# Mutating a minibinder against a Candida C2H2-type domain-containing protein

Target, a C2H2-type domain-containing protein from Candida: MSKRVREEKEEEEQSTNSRITGDQSILCNYHPCFNQAFEDYQQYHLHVVSIHEHTCESCLKVFPNKSFLSLHIDENHNPLLQIKQERGDKIFKCYTESCKAVFSNPKERKHHLIEIHNYPIDYPFNIVNDGI

Starting minibinder: QRAIIRILRRLIKIYKFELRQKIKNGSPKSEYLRQIINYLEKMLEKYEKEEKRRRKKQKKSSQ

A model of the two together, with the target as the first chain:
Amino acid sequence: MSKRVREEKEEEEQSTNSRITGDQSILCNYHPCFNQAFEDYQQYHLHVVSIHEHTCESCLKVFPNKSFLSLHIDENHNPLLQIKQERGDKIFKCYTESCKAVFSNPKERKHHLIEIHNYPIDYPFNIVNDGI
Amino acid sequence: QRAIIRILRRLIKIYKFELRQKIKNGSPKSEYLRQIINYLEKMLEKYEKEEKRRRKKQKKSSQ
């Protein structure tokens, strides 16, 4: 019933943006969710993980998971990779972690994702640049 | 309010595709992703209902 929050997190929690009110509601202070209330800590955890946890410190955009955040940082905030791209090197990695394919531009990657990995045509392929 | 609906729809689409890939590959680690999708769908339904109520109320008051 009332469990402590002991999921997989052992590091110091940085969720100081959470405030527990006297009525036992848990509030989110993260942008853009300001003051959204949650019934229990599991719901709050799912909220934070899905919407806030994978934030780029350089541009503050948010991403669905660590893999997309890493791709975003590489493609938009890594000067060494930008130099390699300017030299014609392939720097645009496939979204599928087990796939080692790399491409010269995002358009070629998109075609690969659709043809090889059966990504839907209406998938938000710009997620790496735009965030969620 | 509309921005959060758009975010939720994009996230759900992304996570549902990821879930389909995990099921296709026989991966047993889909329960956490199912919980995330269930949460997001509940939130989307909540915001969509509130947006529909807002539009109905606005329409009535303008007539």

All structures and effects described here were computed, and none was measured by experiment.

1. The first step combined K13N and Q21R in the binder's first helix. K13 had formed a salt bridge with target D122 and lain against P124, while Q21 only grazed target H117. The pair was a large setback for predicted binding, and the starting design remained the parent sequence. No reliable pose emerged. Asparagine is short and uncharged, so losing the salt bridge was a plausible cause, though the arginine may have contributed.

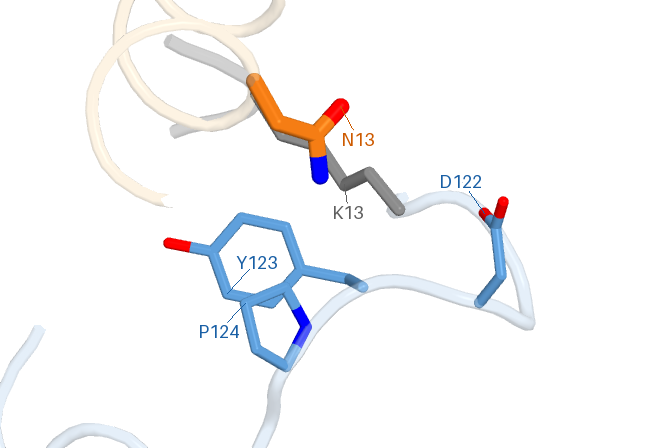
K13N beside target D122, Y123 and P124, with the old side chain gray, the new one orange and target residues blue. In every panel, a dashed line is a polar contact in that particular model; the text counts only contacts that most of the models share.

2. Next came Q21D with Y32L. Q21 had its glancing contact with target H117; Y32, in the second helix, hydrogen-bonded to target H45 and rested on H45 and V49. The mutations left a weaker predicted binder and were dropped. D21 found no lasting partner and L32 only brushed target L46, although binder Y47 picked up target Q36. Leucine probably covered this patch less well than an aromatic ring.

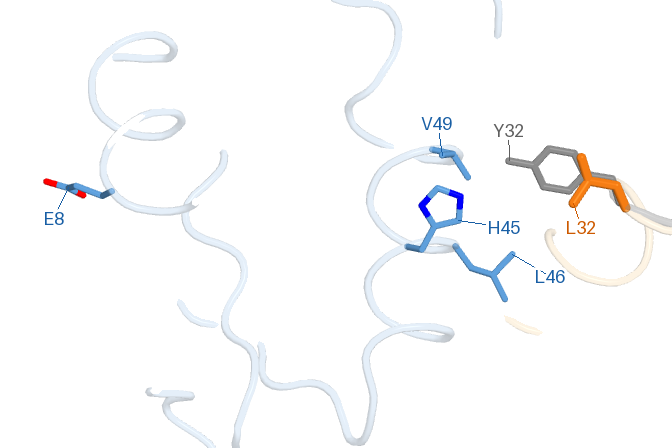
Y32L with target E8, H45, L46 and V49.

3. F17E was paired with I36L. F17 had nestled against target N118, Y119, P120 and Y123, whereas I36 lay at the fringe of target L46, V49 and S50. The pair was predicted to be strongly affinity-reducing and was discarded. The variant could not be placed with confidence. I suspected the glutamate, since a charge is a poor substitute for a ring among tyrosines and proline.

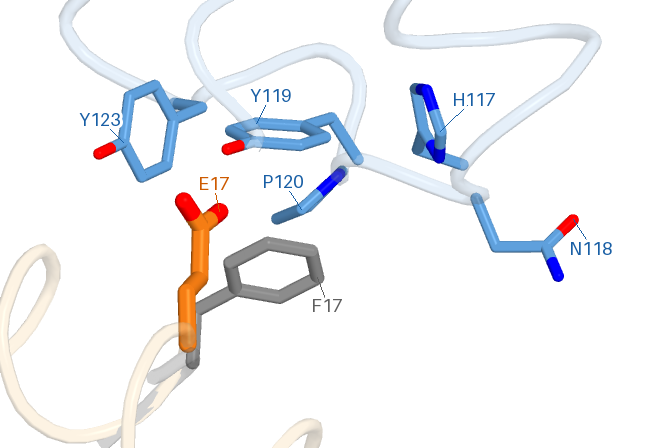
F17E, overlaid on the parent's pose, with target H117, N118, Y119, P120 and Y123.

4. R10I and R20F both changed the first helix. R10 had leaned on target P124 and hydrogen-bonded to the G131 backbone; R20 scarcely reached target P120. Predicted binding strength was higher than for the parent sequence, and this variant replaced it. I10 kept the P124 contact without the hydrogen bond, and F20 made no persistent contact. A compact hydrophobic side chain may suit the proline ring better than a flexible charged one, but the two mutations were not separated.

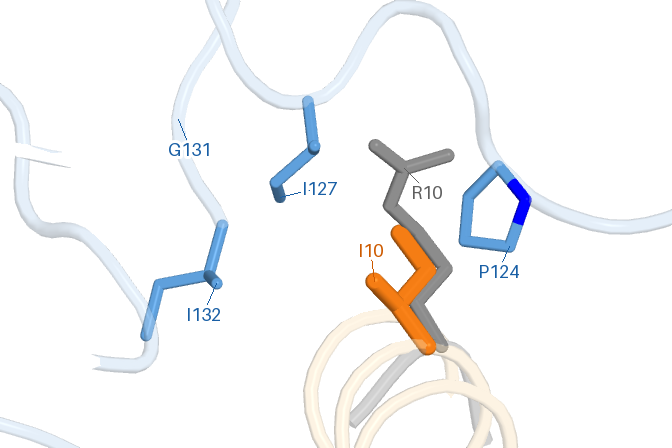
R10I with target P124, I127, G131 and I132.

5. F17I came with E18L. F17 had occupied the target patch formed by N118, Y119, P120 and Y123, and E18 had just skimmed target N65. With these mutations the binder was expected to hold the target far more loosely, so neither was kept. There was no trustworthy pose. Isoleucine preserved the hydrophobic character, which suggested that position 17 also needed the size or flat face of the ring, with E18L an unresolved factor.

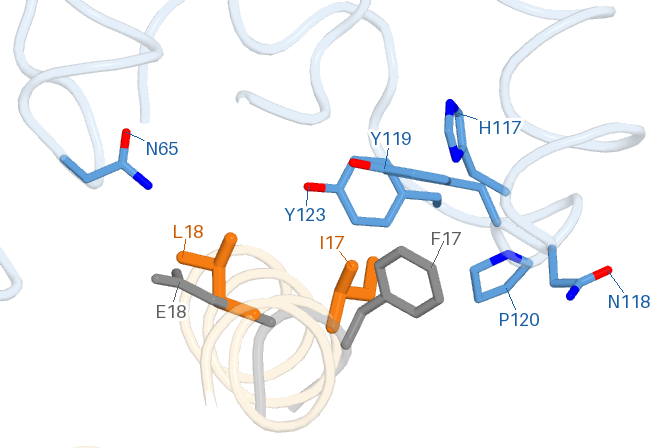
F17I and E18L, overlaid on the parent's pose, with target N65, H117, N118, Y119, P120 and Y123.

6. This step made I7S and Y39M. I7 had touched target I132, and Y39 had lain across target F38, L46 and H47, hydrogen-bonding to H47. The change was about neutral for predicted binding, and the parent sequence stayed. S7 barely met I132, and M39 retained only L46 and H47. Binder M43 and Y47 gained target Q36, while binder Y32 and Q35 lost packing against target H45 and L46, respectively. Those gains may have offset the losses.

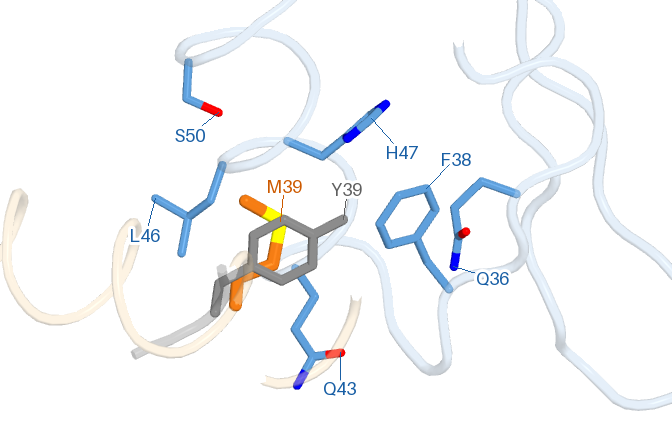
Y39M with target Q36, F38, Q43, L46, H47 and S50.

7. L11Q and Y15N altered neighboring turns of the first helix. L11 had sat against target P64 and I132; Y15 had covered target S50 and P64 and hydrogen-bonded to the P64 backbone. The result was a much weaker predicted binder, which was set aside. Q11 kept leucine's partners and added a hydrogen bond to the target's S50 backbone, but N15 lost steady contact altogether. The new bond probably could not repay the loss of hydrophobic cover around P64.

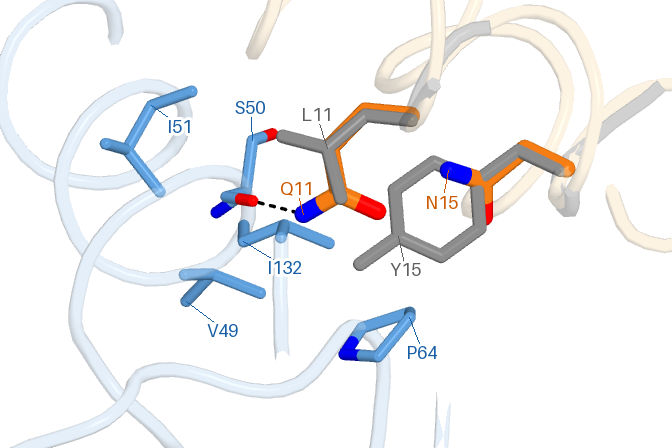
L11Q and Y15N with target V49, S50, I51, P64 and I132.

8. Y32F, Q35L and L40N went into the second helix together. Y32 had packed against and hydrogen-bonded to target H45, Q35 had touched target L46, and L40 had touched target S50. The set was computed to be affinity-enhancing and became the parent sequence. F32 now rested on L46 and V49, L35 stayed on L46, and N40 hydrogen-bonded to S50. Binder L11 gained target S50 and binder I36 settled onto V49 and S50, although binder Y39 lost its bond to target H47. The chemistry seemed better matched, with hydrocarbon against leucine and valine and an amide against serine, but no single mutation could be credited.

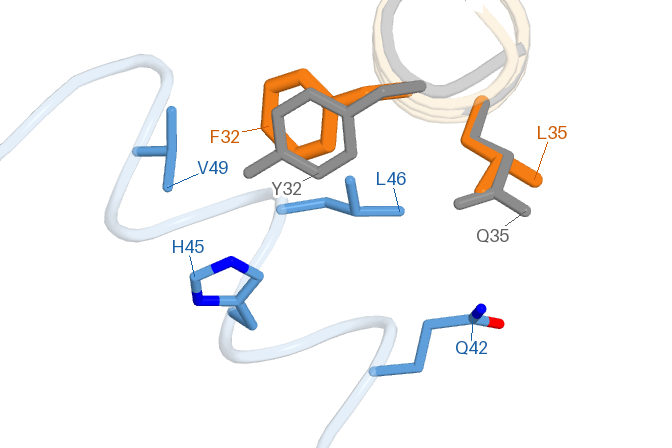
Y32F and Q35L with target Q42, H45, L46 and V49.

9. Y39F was combined with Q58S. Y39 had been lying against target F38, Q43, L46 and H47, while Q58 had no regular target partner. Predicted binding strength fell below that of the parent sequence, which was retained. F39 kept the same neighbors and S58 remained uninvolved. Binder Y47 gained target Q36, but binder I36 came away from V49 and S50. That loosening may have mattered; the contacts at the mutated positions did not explain the decline.

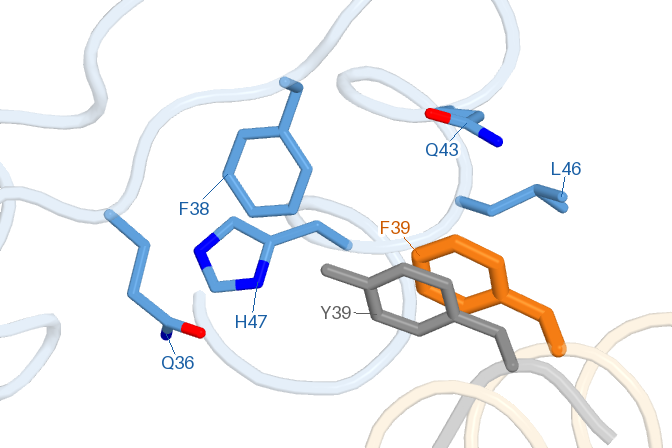
Y39F with target Q36, F38, Q43, L46 and H47.

10. L11P and Y39V changed both helices. L11 had contacted target S50, P64 and I132, and Y39 had spanned target F38, Q43, L46 and H47. The variant was predicted to bind more loosely and was not adopted. P11 met I51 and I132 instead, and V39 reached only L46 and H47. Binder I7 gained target P32 and I51, binder Y15 bonded to the target's S50 backbone, and binder I36 lost target V49. Proline may have distorted the first helix, and valine was probably too short to fill tyrosine's place.

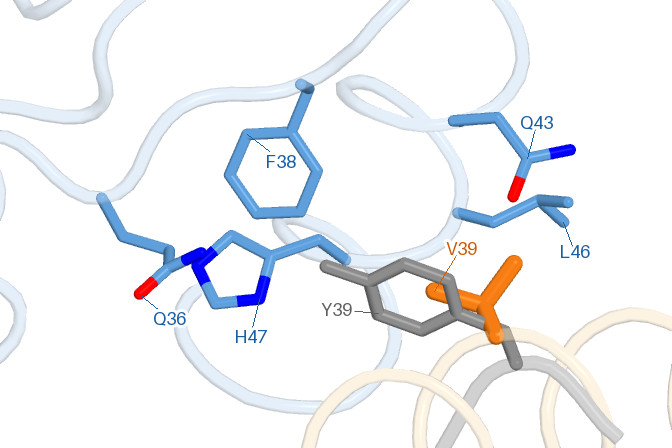
Y39V with target Q36, F38, Q43, L46 and H47.

11. L11Y was tried with L35M. L11 had fitted among target S50, P64 and I132, and L35 had rested on target L46. Together they were a major setback for modelled binding and were dropped. Y11 kept those partners, added I51 and hydrogen-bonded to the S50 backbone, while M35 stayed on L46. However, binder F32 and I36 both lost target L46, and I36 also lost V49. The bulkier ring may have gained its contacts by levering the second helix away.

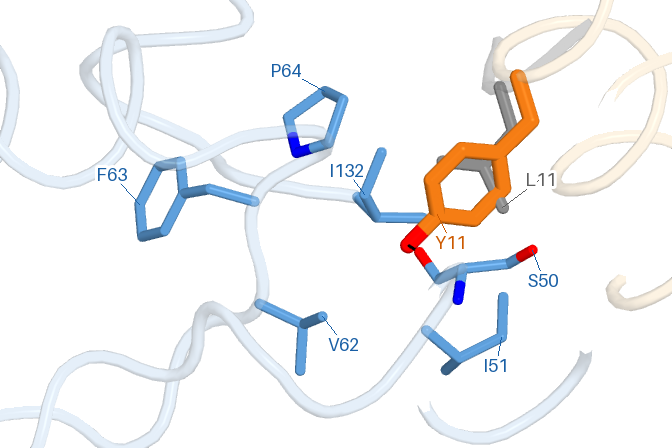
L11Y with target S50, I51, V62, F63, P64 and I132.

12. L8Y accompanied a return to I36L. L8 had made no consistent target contact, and I36 had pressed against target L46, V49 and S50. The pair gave a stronger predicted binder and became the parent sequence. Y8 only grazed target I51, and L36 held L46 and V49. Binder F32 gained target H45, Y39 recovered its hydrogen bond to target H47, and binder K42 formed one with target Q43. Leucine may have seated the second helix better, though Y8 could share the credit. Its tolerance here also pointed to F17E as the problem in step 3.

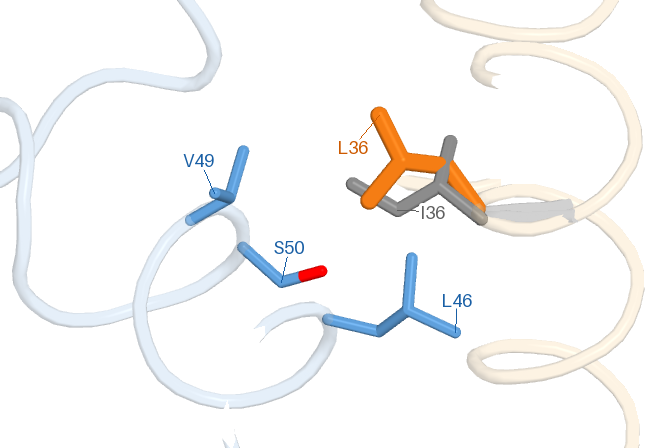
I36L with target L46, V49 and S50.

13. I14V was paired with Y39F. I14 had contacted target P64, Y123, P124 and I127; Y39 had lain on target F38, L46 and H47, with its bond to H47. The pair was computed to be roughly affinity-neutral, so the parent sequence stood. V14 kept P64 and Y123 and exchanged the others for F68, while binder I10 gained target I132. F39 lost the hydrogen bond but added Q43. Rearranged packing apparently made up for the smaller side chains.

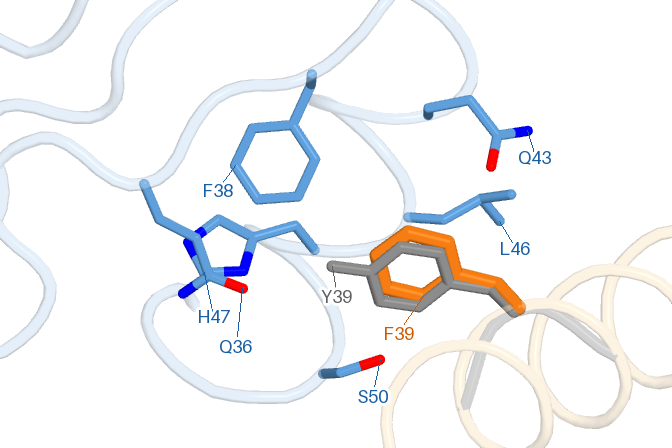
Y39F with target Q36, F38, Q43, L46, H47 and S50.

14. L11Q, Q21E and M43L came together. L11 had sat among target S50, P64 and I132. Q21 by now hydrogen-bonded to target T96 and lay against Y119, and M43 lightly touched target Q36. Predicted binding strength was far below that of the parent sequence, and the variant was discarded. It gave no dependable pose. A polar group in leucine's largely hydrophobic site was again a suspect, as was the new charge at position 21.

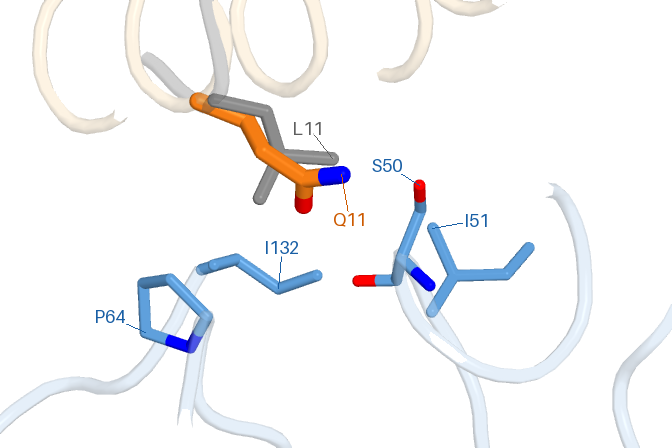
L11Q, overlaid on the parent's pose, with target S50, I51, P64 and I132.

15. I7R was combined with the reversion F20R. I7 had rested on target I132, and F20 had no stable partner. The variant was expected to bind about as before and was not carried forward. R7 still met I132, presumably through its aliphatic stem, and R20 brushed target P120, while binder Q21 lost its bond to target T96. That phenylalanine seemed dispensable hinted that R10I had mattered more in step 4.

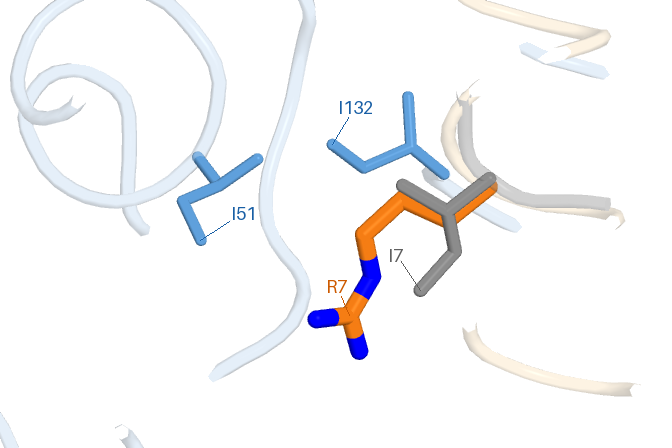
I7R with target I51 and I132.

16. I14V returned, this time with E50K. I14 had touched target P64, Y123, P124 and I127, while binder E50 had no lasting contact. The change was essentially neutral for predicted binding, leaving the parent sequence in place. V14 again met P64, F68 and Y123, binder I10 again gained target I132, and K50 found no partner. The repeated pattern suggested that this hydrophobic site could accommodate either branched side chain.

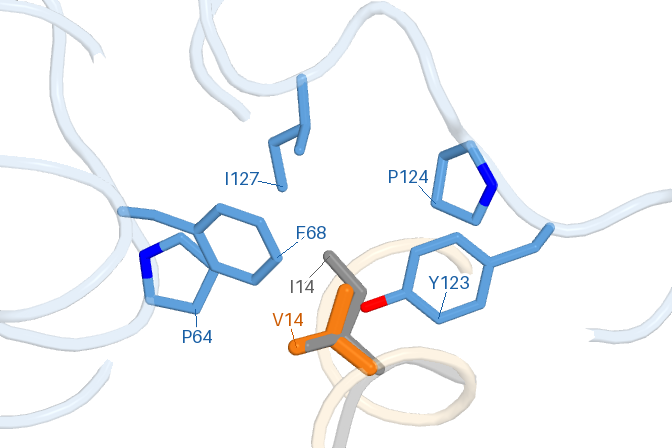
I14V with target P64, F68, Y123, P124 and I127.

17. I4M and I7R lay near the binder's amino terminus. I4 had not engaged the target steadily, and I7 had touched target I132. They left an about equally good predicted binder and were not kept. M4 just reached target I51, and R7 maintained the I132 contact. This end of the helix seemed peripheral enough to accept quite different chemistry.

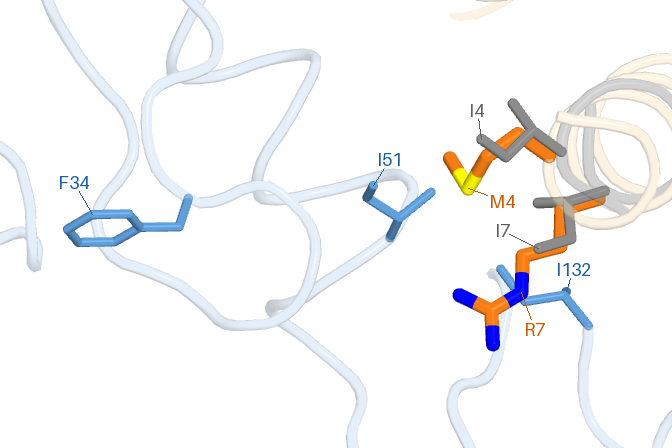
I7R and I4M with target F34, I51 and I132.

18. I7Y, I10Q and Y39F were introduced together. I7 had contacted target I132, I10 had contacted target P124, and Y39 had covered target F38, L46 and H47 while bonding to H47. The set was predicted to be affinity-reducing and was dropped. Y7 and Q10 kept their predecessors' partners. F39 added target Q43 but lacked the H47 bond, and binder K42 lost its bond to Q43. Those losses, or a polar glutamine against proline, may have been responsible, though Y39F had been tolerated in step 13.

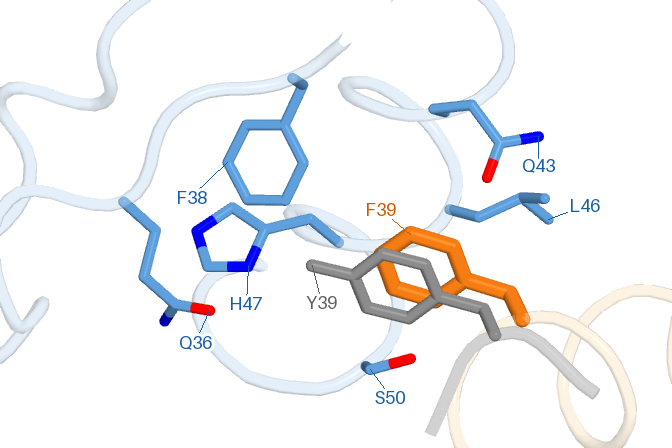
Y39F with target Q36, F38, Q43, L46, H47 and S50.

The best design was the one from step 12, carrying L8Y, R10I, R20F, Y32F, Q35L, I36L and L40N. Its modelled interface was confident, and its predicted binding was far better than at the start.

Final sequence: QRAIIRIYRILIKIYKFELFQKIKNGSPKSEFLRLLINYNEKMLEKYEKEEKRRRKKQKKSSQ

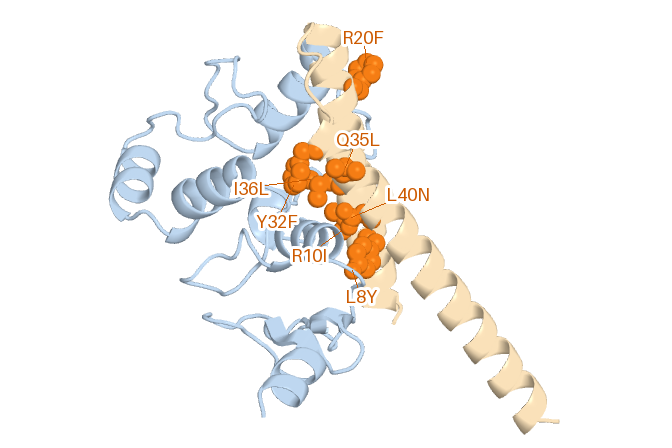
The whole final complex, with the target pale blue, the binder pale orange and side chains that differ from the start as orange spheres.

Although mutations always came in groups, the predictions favored a consistent arrangement. On the binder's first helix, they favored leucine at 11 against target S50, P64 and I132, tyrosine at 15 over target P64, and phenylalanine at 17 against target N118, Y119, P120 and Y123. Isoleucine at 10 suited target P124, either isoleucine or valine served at 14, and lysine at 13 appeared worth keeping for target D122.

On the second helix, they favored phenylalanine at 32 and leucines at 35 and 36 around target L46 and V49. Position 39 did well with a large side chain over target L46 and H47, with tyrosine the safest choice. Binder N40 and K42 supplied hydrogen bonds to target S50 and Q43, while binder positions 4, 7, 20 and 50 looked permissive.

The predictions argued against polar, bulky or helix-breaking replacements for binder L11, against giving up the rings at 15, 17 and 32, and, less clearly, against a charge at 21. An added hydrogen bond did not rescue variants that lost hydrophobic packing elsewhere.